# A nanobody against a Fra a 1.06-like allergen

A tyrosine stands out in this binding site, presenting a hydroxyl from a strand amid largely hydrophobic neighbors. The target is the major strawberry allergen Fra a 1.06-like protein from Myrtales, possibly a single domain of it. Nothing here was measured: all structures and effects come from prediction.

Target: MGVTCFSQEFTTSVSPSRMFKALVLESHNLIPKIVPQGIKSIEFVEGDGGVGSIKQTNFPEGGHFKCLKHRIDAIDTMNFICKYTLIEGDIIFDKLEKVVYEVKFEASSTGGCVCKMTSEYI

Starting nanobody: EVQLQESGGGLVQAGGSLRLSCAASGRTFSIIIMGWFRQAPGKEREFVAEIRFITGSIYYADSVKGRFTISRDNAKNTVYLQMNSLKPEDTAVYYCAAAAEFPFPIYYWGQGTQVTVSS

This is the structural model for those sequences.
Amino acid sequence: MGVTCFSQEFTTSVSPSRMFKALVLESHNLIPKIVPQGIKSIEFVEGDGGVGSIKQTNFPEGGHFKCLKHRIDAIDTMNFICKYTLIEGDIIFDKLEKVVYEVKFEASSTGGCVCKMTSEYI
Amino acid sequence: EVQLQESGGGLVQAGGSLRLSCAASGRTFSIIIMGWFRQAPGKEREFVAEIRFITGSIYYADSVKGRFTISRDNAKNTVYLQMNSLKPEDTAVYYCAAAAEFPFPIYYWGQGTQVTVSS
Repeated sequence: MGVTCFSQEFTTSVSPSRMFKALVLESHNLIPKIVPQGIKSIEFVEGDGGVGSIKQTNFPEGGHFKCLKHRIDAIDTMNFICKYTLIEGDIIFDKLEKVVYEVKFEASSTGGCVCKMTSEYI
Repeated sequence: EVQLQESGGGLVQAGGSLRLSCAASGRTFSIIIMGWFRQAPGKEREFVAEIRFITGSIYYADSVKGRFTISRDNAKNTVYLQMNSLKPEDTAVYYCAAAAEFPFPIYYWGQGTQVTVSS
């Protein structure tokens, strides 16, 4: 299998710094509150949120999926960029594939944020 | 948010065939995987098949390989499960599932459709 890269964007009225804080820096506190039907909890099983930390996302009981683990590879607080790698989890049902992500939060011309995510399937 | 609607379940004799459909609606642009799971009474929900939208890769549980085929309508967010050579052991509620990244994975489930295979 070769490397396959994809990109997605969405926009929001929230500023880049607030989006970065919510989705990267404080996701463990905020995401379970925003989407409680889909995410039970997020916790650091290694590290405290810096580079090298392992973040575990736990899913609600009653479904098939139990958890995912991502390693934080890079954090750039000046440019609102985070790189992270999927290292364990049920989203890739039969085989673990390495997926490397980059999320970037940029100012929108309308005063909000353009959120960009790229993924590499290796 | 994403909504999933299954159809095609029913009663069939062993050796027969059924085709399940799952249509996704709502904010479907972020869906990266769709697939099928099943749950027999008293058992945990188990993986059946998946199709990954980004790569086109398809995966099956060992118990259904060679008998079941998952496919996708490329113009739509609809997946199908063709189930051939059905066995009583295939009796279960079949659930459509989708994974969307936004930017974290969120899983969506349909309500399920009953498949009953009689001997």

Numbering is sequential along each chain, with no antibody scheme. Replacements are always in the binder, and each variant is compared with the parent, the best design so far.

## Ile106→Met and Tyr107→Phe

These CDR3 replacements leave predicted affinity about unchanged, and the parent stays. Methionine settles against target Val35, Gly38 and Ile39, a patch the isoleucine only grazes. Phenylalanine keeps target Phe65 but loses Phe59, and the binder shifts, giving up contacts with target Phe93. The changes may offset each other.

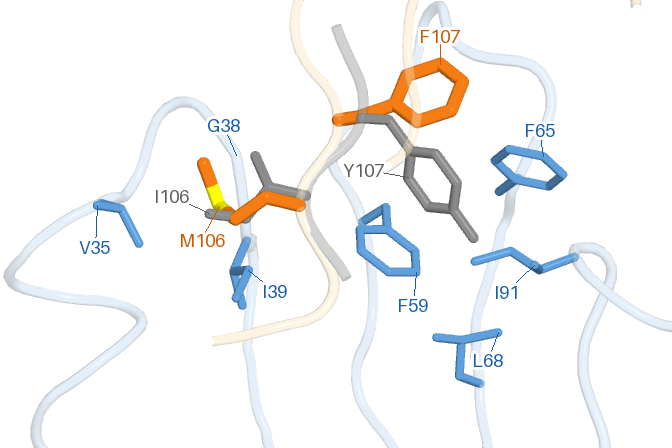
Ile106→Met and Tyr107→Phe near target Val35, Ile39 and Phe65, with old side chains gray, new ones orange and target residues blue. Here and below, any dashes link polar atoms that lie close in one sampled model; the description keeps to bonds found in a majority of the models.

## Glu101→Arg and Phe102→Arg

This CDR3 pair brings a large predicted loss and is dropped. In the parent, Glu101 hydrogen-bonds to target Tyr101 and lies against Met117, while Phe102 meets target Phe10. The variant cannot be placed reliably, so its contacts are unknown.

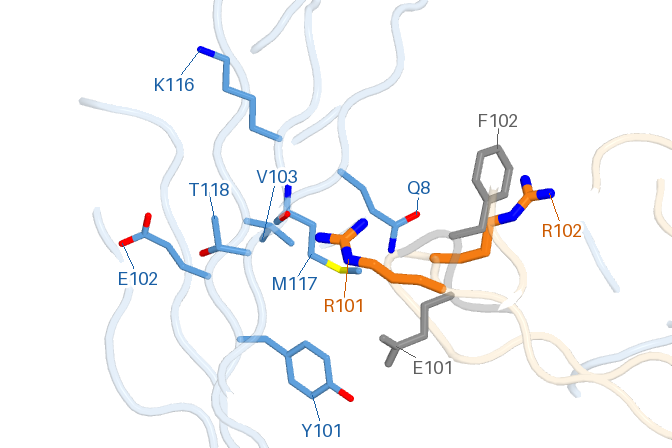
Glu101→Arg and Phe102→Arg, overlaid on the parent's pose, near target Gln8, Tyr101 and Met117.

## Ile54→Asp and Tyr107→Leu

The variant comes out behind in the prediction and is set aside. The parent's Ile54, in CDR2, rests on target Phe6 and Tyr121, and its Tyr107 on target Phe59 and Phe65. A charge beside aromatic rings or the missing tyrosine could be responsible, but the new pose is too uncertain to interpret.

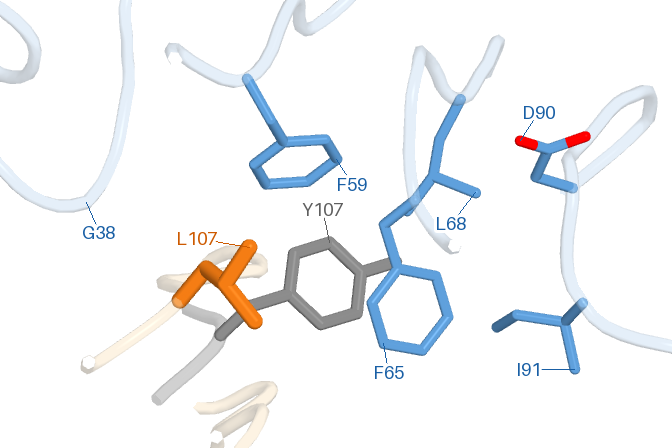
Tyr107→Leu near target Phe59, Phe65 and Leu68.

## Phe29→Asp

This CDR1 replacement gives a large predicted gain and becomes the parent. Both side chains merely brush target Gln8, so local contacts do not explain it. Elsewhere, binder Glu101 gains a hydrogen bond to target Ser119, and Phe102 reaches target Glu9 and Lys116, suggesting an indirect effect on how the loops sit.

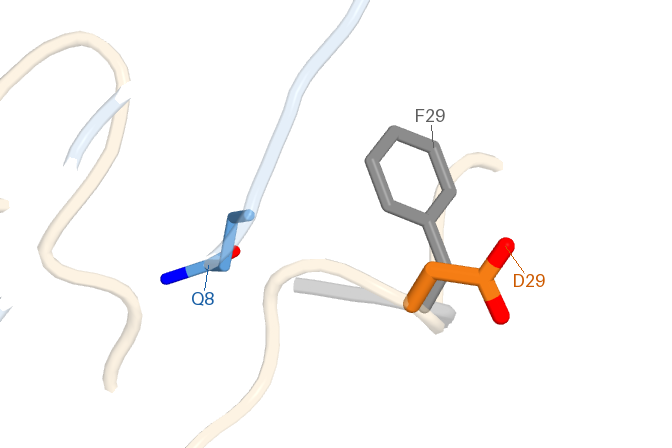
Phe29→Asp beside target Gln8.

## Glu101→Leu

Predicted affinity is much lower, and the glutamate stays. Its carboxylate hydrogen-bonds to target Tyr101, Ser119 and Tyr121. Leucine still touches Tyr101 but cannot accept those bonds, which probably leaves the hydroxyls poorly satisfied.

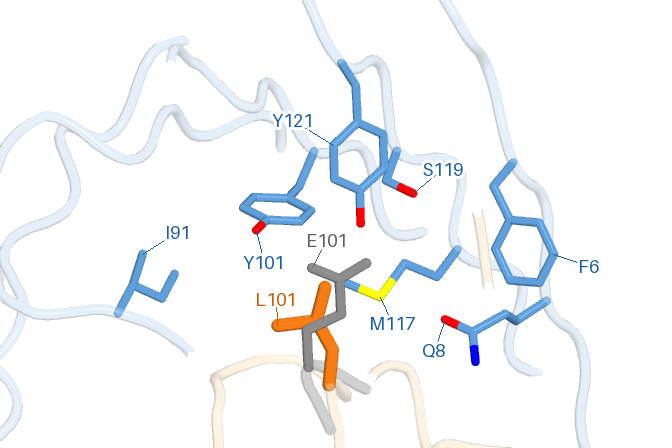
Glu101→Leu among target Tyr101, Ser119 and Tyr121.

## Ser30→Asp and Pro103→Ile

Together these are computed to be unfavorable, and the parent is kept. Asp30 in CDR1 hydrogen-bonds to target Gln8, which serine hardly reaches. Ile103 in CDR3 keeps target Leu23 and trades Phe10 for Val103 and Phe105. However, binder Phe37 and Phe47 lose target Phe93, perhaps outweighing the new contacts.

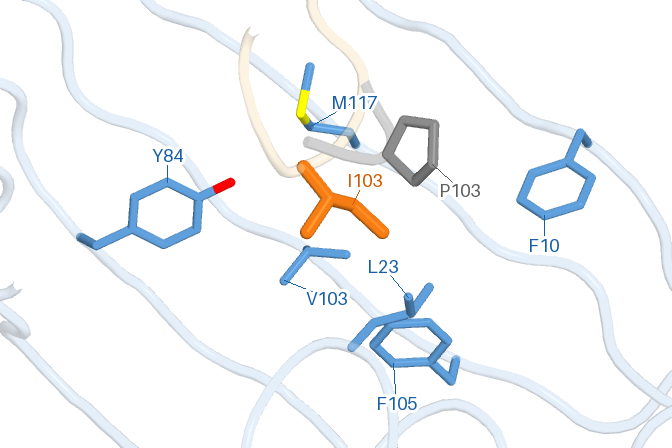
Pro103→Ile near target Phe10, Leu23, Val103 and Phe105.

## Tyr107→Val

This variant is expected to be a weaker binder and is discarded. Tyrosine spans target Phe59, Phe65, Ile91 and Phe93 and hydrogen-bonds to the Asp90 backbone. Valine retains only Phe59. With neither a ring nor a polar group, it seems to offer little here.

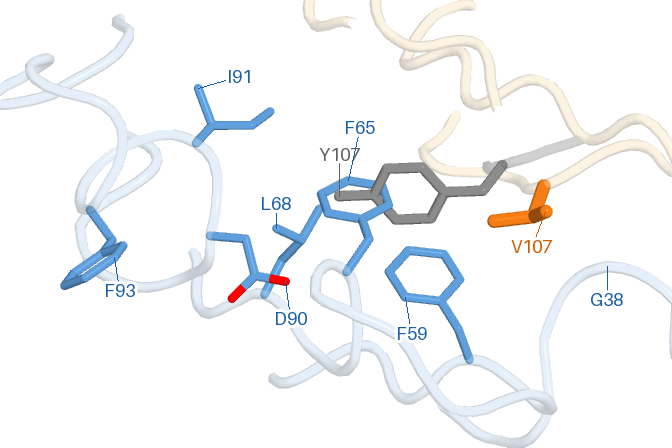
Tyr107→Val near target Phe59, Phe65, Asp90 and Phe93.

## Ile106→Thr and Tyr107→Val

The result is a predicted loss, so the parent stands. Isoleucine lies against target Val35 and Gly38, whereas the smaller, polar threonine makes only glancing contacts. Val107 finds target Ile91 and Ile92 but none of the aromatic rings. Since valine alone also loses, threonine's share is unclear.

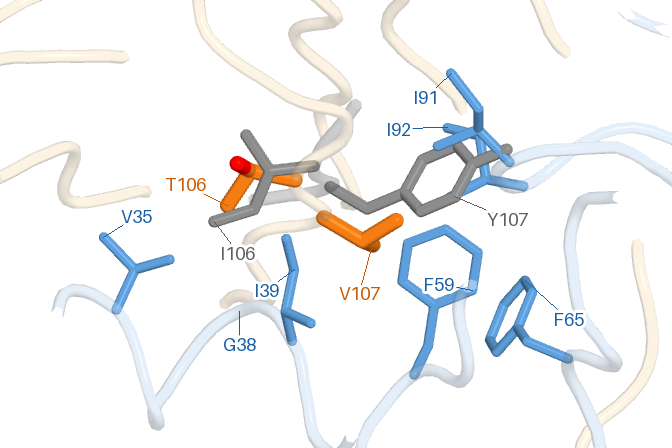
Ile106→Thr and Tyr107→Val near target Val35, Gly38, Ile91 and Ile92.

## Glu101→Ile

Predicted affinity is lower, and the replacement is not kept. Isoleucine preserves contact with target Tyr101 and Met117 but forfeits the glutamate's hydrogen bonds. As with leucine, nonpolar contact apparently cannot substitute for them.

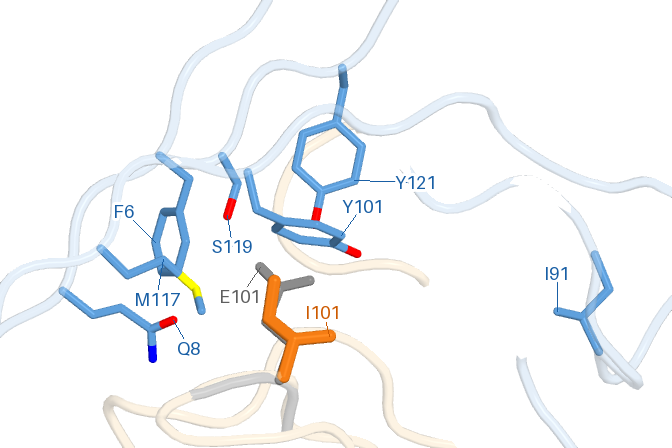
Glu101→Ile near target Tyr101, Met117 and Ser119.

## Pro103→Ile and Pro105→Arg

Replacing both CDR3 prolines comes out ahead in the prediction, making this the parent. Ile103 again gives up target Phe10 and joins Leu23, Val103 and Phe105, now with a backbone hydrogen bond to target Tyr84. Unlike proline, it has an amide hydrogen to donate. Arg105 maintains proline's contact with target Leu68. Ile103 was also in a losing pair, so context seems to matter, and neither replacement earns sole credit.

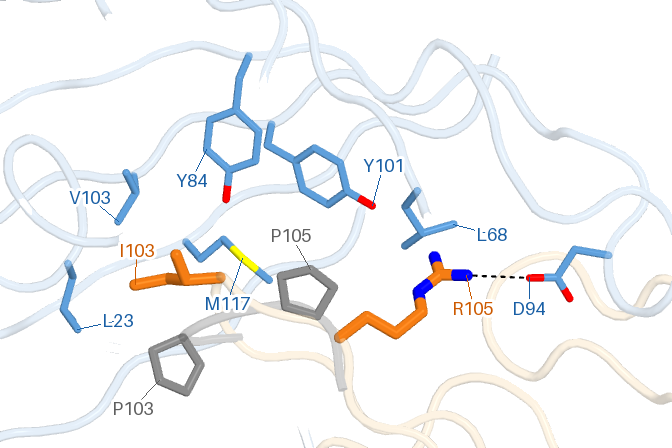
Pro103→Ile and Pro105→Arg near target Leu23, Leu68, Tyr84 and Val103.

## Phe102→Arg

The prediction is essentially level, and phenylalanine stays. Its ring covers target Gln8, Glu9, Phe10, Cys115 and Met117, while arginine keeps only Met117. The contacts do not explain this tolerance, but it points toward Glu101→Arg as the costlier half of the earlier arginine pair.

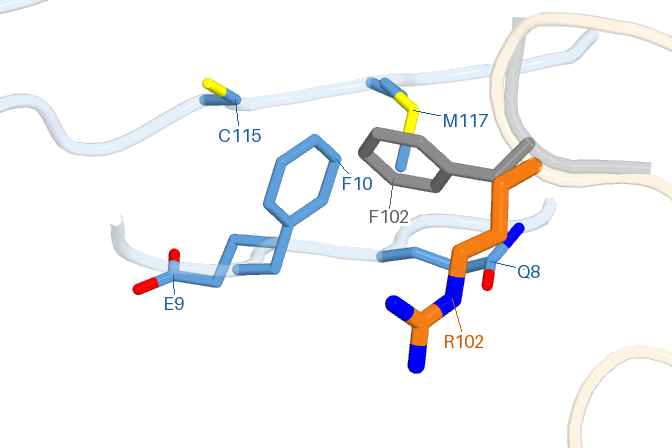
Phe102→Arg near target Gln8, Phe10 and Met117.

## Ile32→Phe and Glu101→Arg

This combination is computed to be strongly unfavorable and is dropped. Either residue at CDR1 position 32 only skims target Tyr121. Arg101 lies against target Phe6 and Met117, without the glutamate's hydrogen bonds to Tyr101 and Gln8. That is the likelier cause, though it is not isolated.

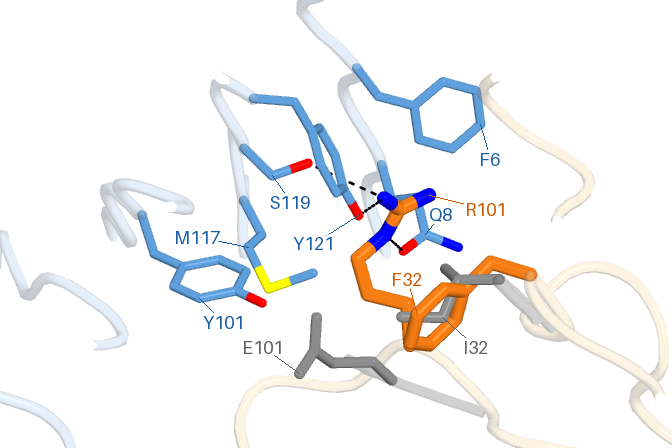
Ile32→Phe and Glu101→Arg near target Phe6, Tyr101 and Tyr121.

## Ser30→Ile and Tyr107→Asp

Predicted affinity is higher, and the variant becomes the parent. Ile30 makes fuller contact with target Gln8 than serine does. Position 107 leaves target Phe59 and Phe65, and the aspartate hydrogen-bonds to both the side chain and backbone of target His64. The binder shifts, bringing its Ile33 against His64 and Phe65 and its Arg27 to the target's Glu9 backbone. Polar bonding may compensate for the lost ring, although the two replacements cannot be separated.

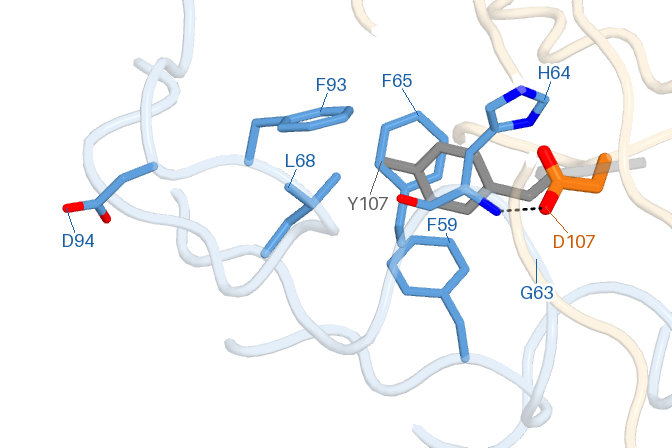
Tyr107→Asp near target Phe59, His64 and Phe65.

## Ile30→Ser and Phe104→His

The pair yields a predicted loss and is not carried forward. Ser30 withdraws from target Gln8. In CDR3, Phe104 sits among target Leu23, Ser27, Ile31, Ile39 and Ile42, but histidine holds only Ile31 and Ile39. A smaller, more polar ring probably suits this greasy pocket less well, though the serine may contribute.

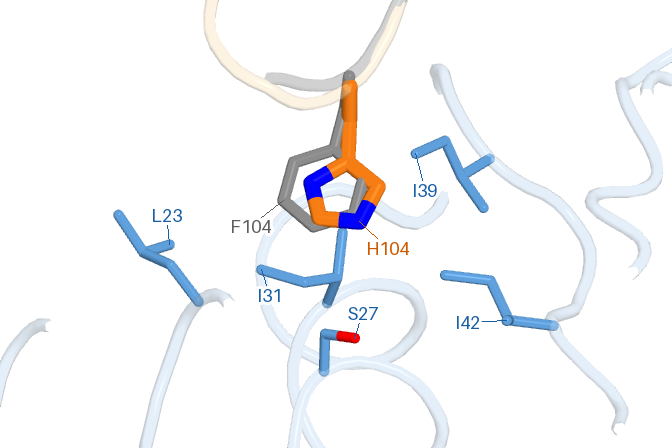
Phe104→His among target Leu23, Ile31, Ile39 and Ile42.

## Glu101→Arg and Asp107→Asn

This variant is expected to be a much weaker binder, so the parent remains. Arg101 touches target Tyr101 without hydrogen-bonding to it. As the pose moves, Asn107 meets target Ile92 and loses the aspartate's bonds to His64. Both polar anchors are gone, and every variant with Arg101 has fared similarly, so asparagine's own effect is uncertain.

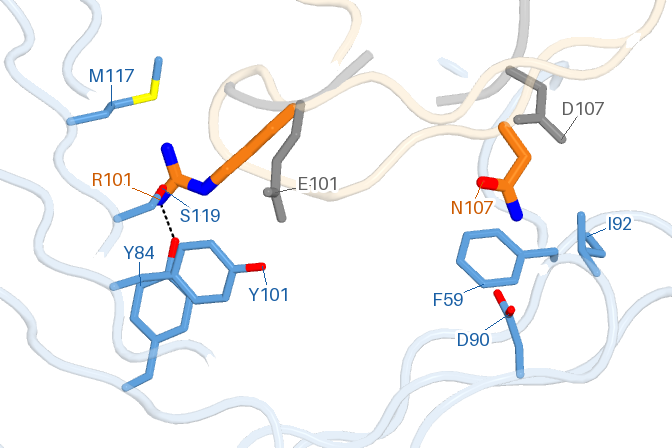
Glu101→Arg and Asp107→Asn near target Ile92, Tyr101 and Met117.

## Tyr59→Phe

This CDR2 replacement makes no appreciable predicted difference, and tyrosine is retained. Either ring rests against target Phe93, suggesting that the hydroxyl is dispensable.

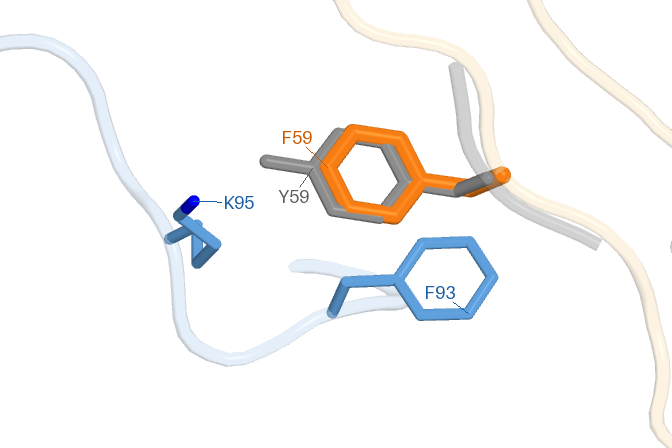
Tyr59→Phe beside target Phe93 and Lys95.

## The resulting design

The best design carries Phe29→Asp, Ser30→Ile, Pro103→Ile, Pro105→Arg and Tyr107→Asp. It comes out far ahead of the start in the prediction, with a confidently modelled interface.

Final sequence: EVQLQESGGGLVQAGGSLRLSCAASGRTDIIIIMGWFRQAPGKEREFVAEIRFITGSIYYADSVKGRFTISRDNAKNTVYLQMNSLKPEDTAVYYCAAAAEFIFRIDYWGQGTQVTVSS

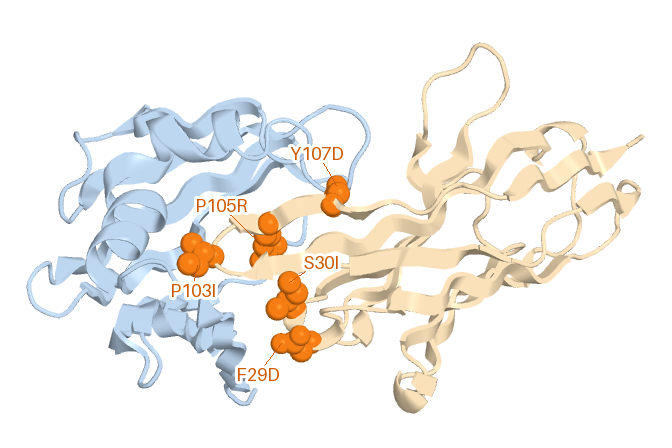
The final complex, with the target pale blue, the binder pale orange and side chains that differ from the start as orange spheres.

## What the target wants

The predictions most consistently favor glutamate at binder position 101, hydrogen-bonded to target Tyr101. Nearby, they favor hydrophobic side chains: Ile103 against target Leu23, Val103 and Phe105, and Phe104 in the pocket lined by Ile31, Ile39 and Ile42. Ile103 succeeds alongside Arg105, which in the final model lies along target Phe59, Phe65 and Leu68 and also bonds to Tyr101.

At the edges, the predictions favor Asp107 facing target His64, paired with Ile30 against Gln8, and aspartate over phenylalanine at binder position 29. Binder Phe37, Phe47 and Tyr59 cover target Ile92 and Phe93, while Ile54 covers target Phe6 and Tyr121. Position 59 tolerates phenylalanine, and position 102 tolerates arginine.

They argue against aliphatic residues or arginine at 101 and valine at 107. Leu107, Asp54 and His104 also look unpromising, although each appears only in a pair.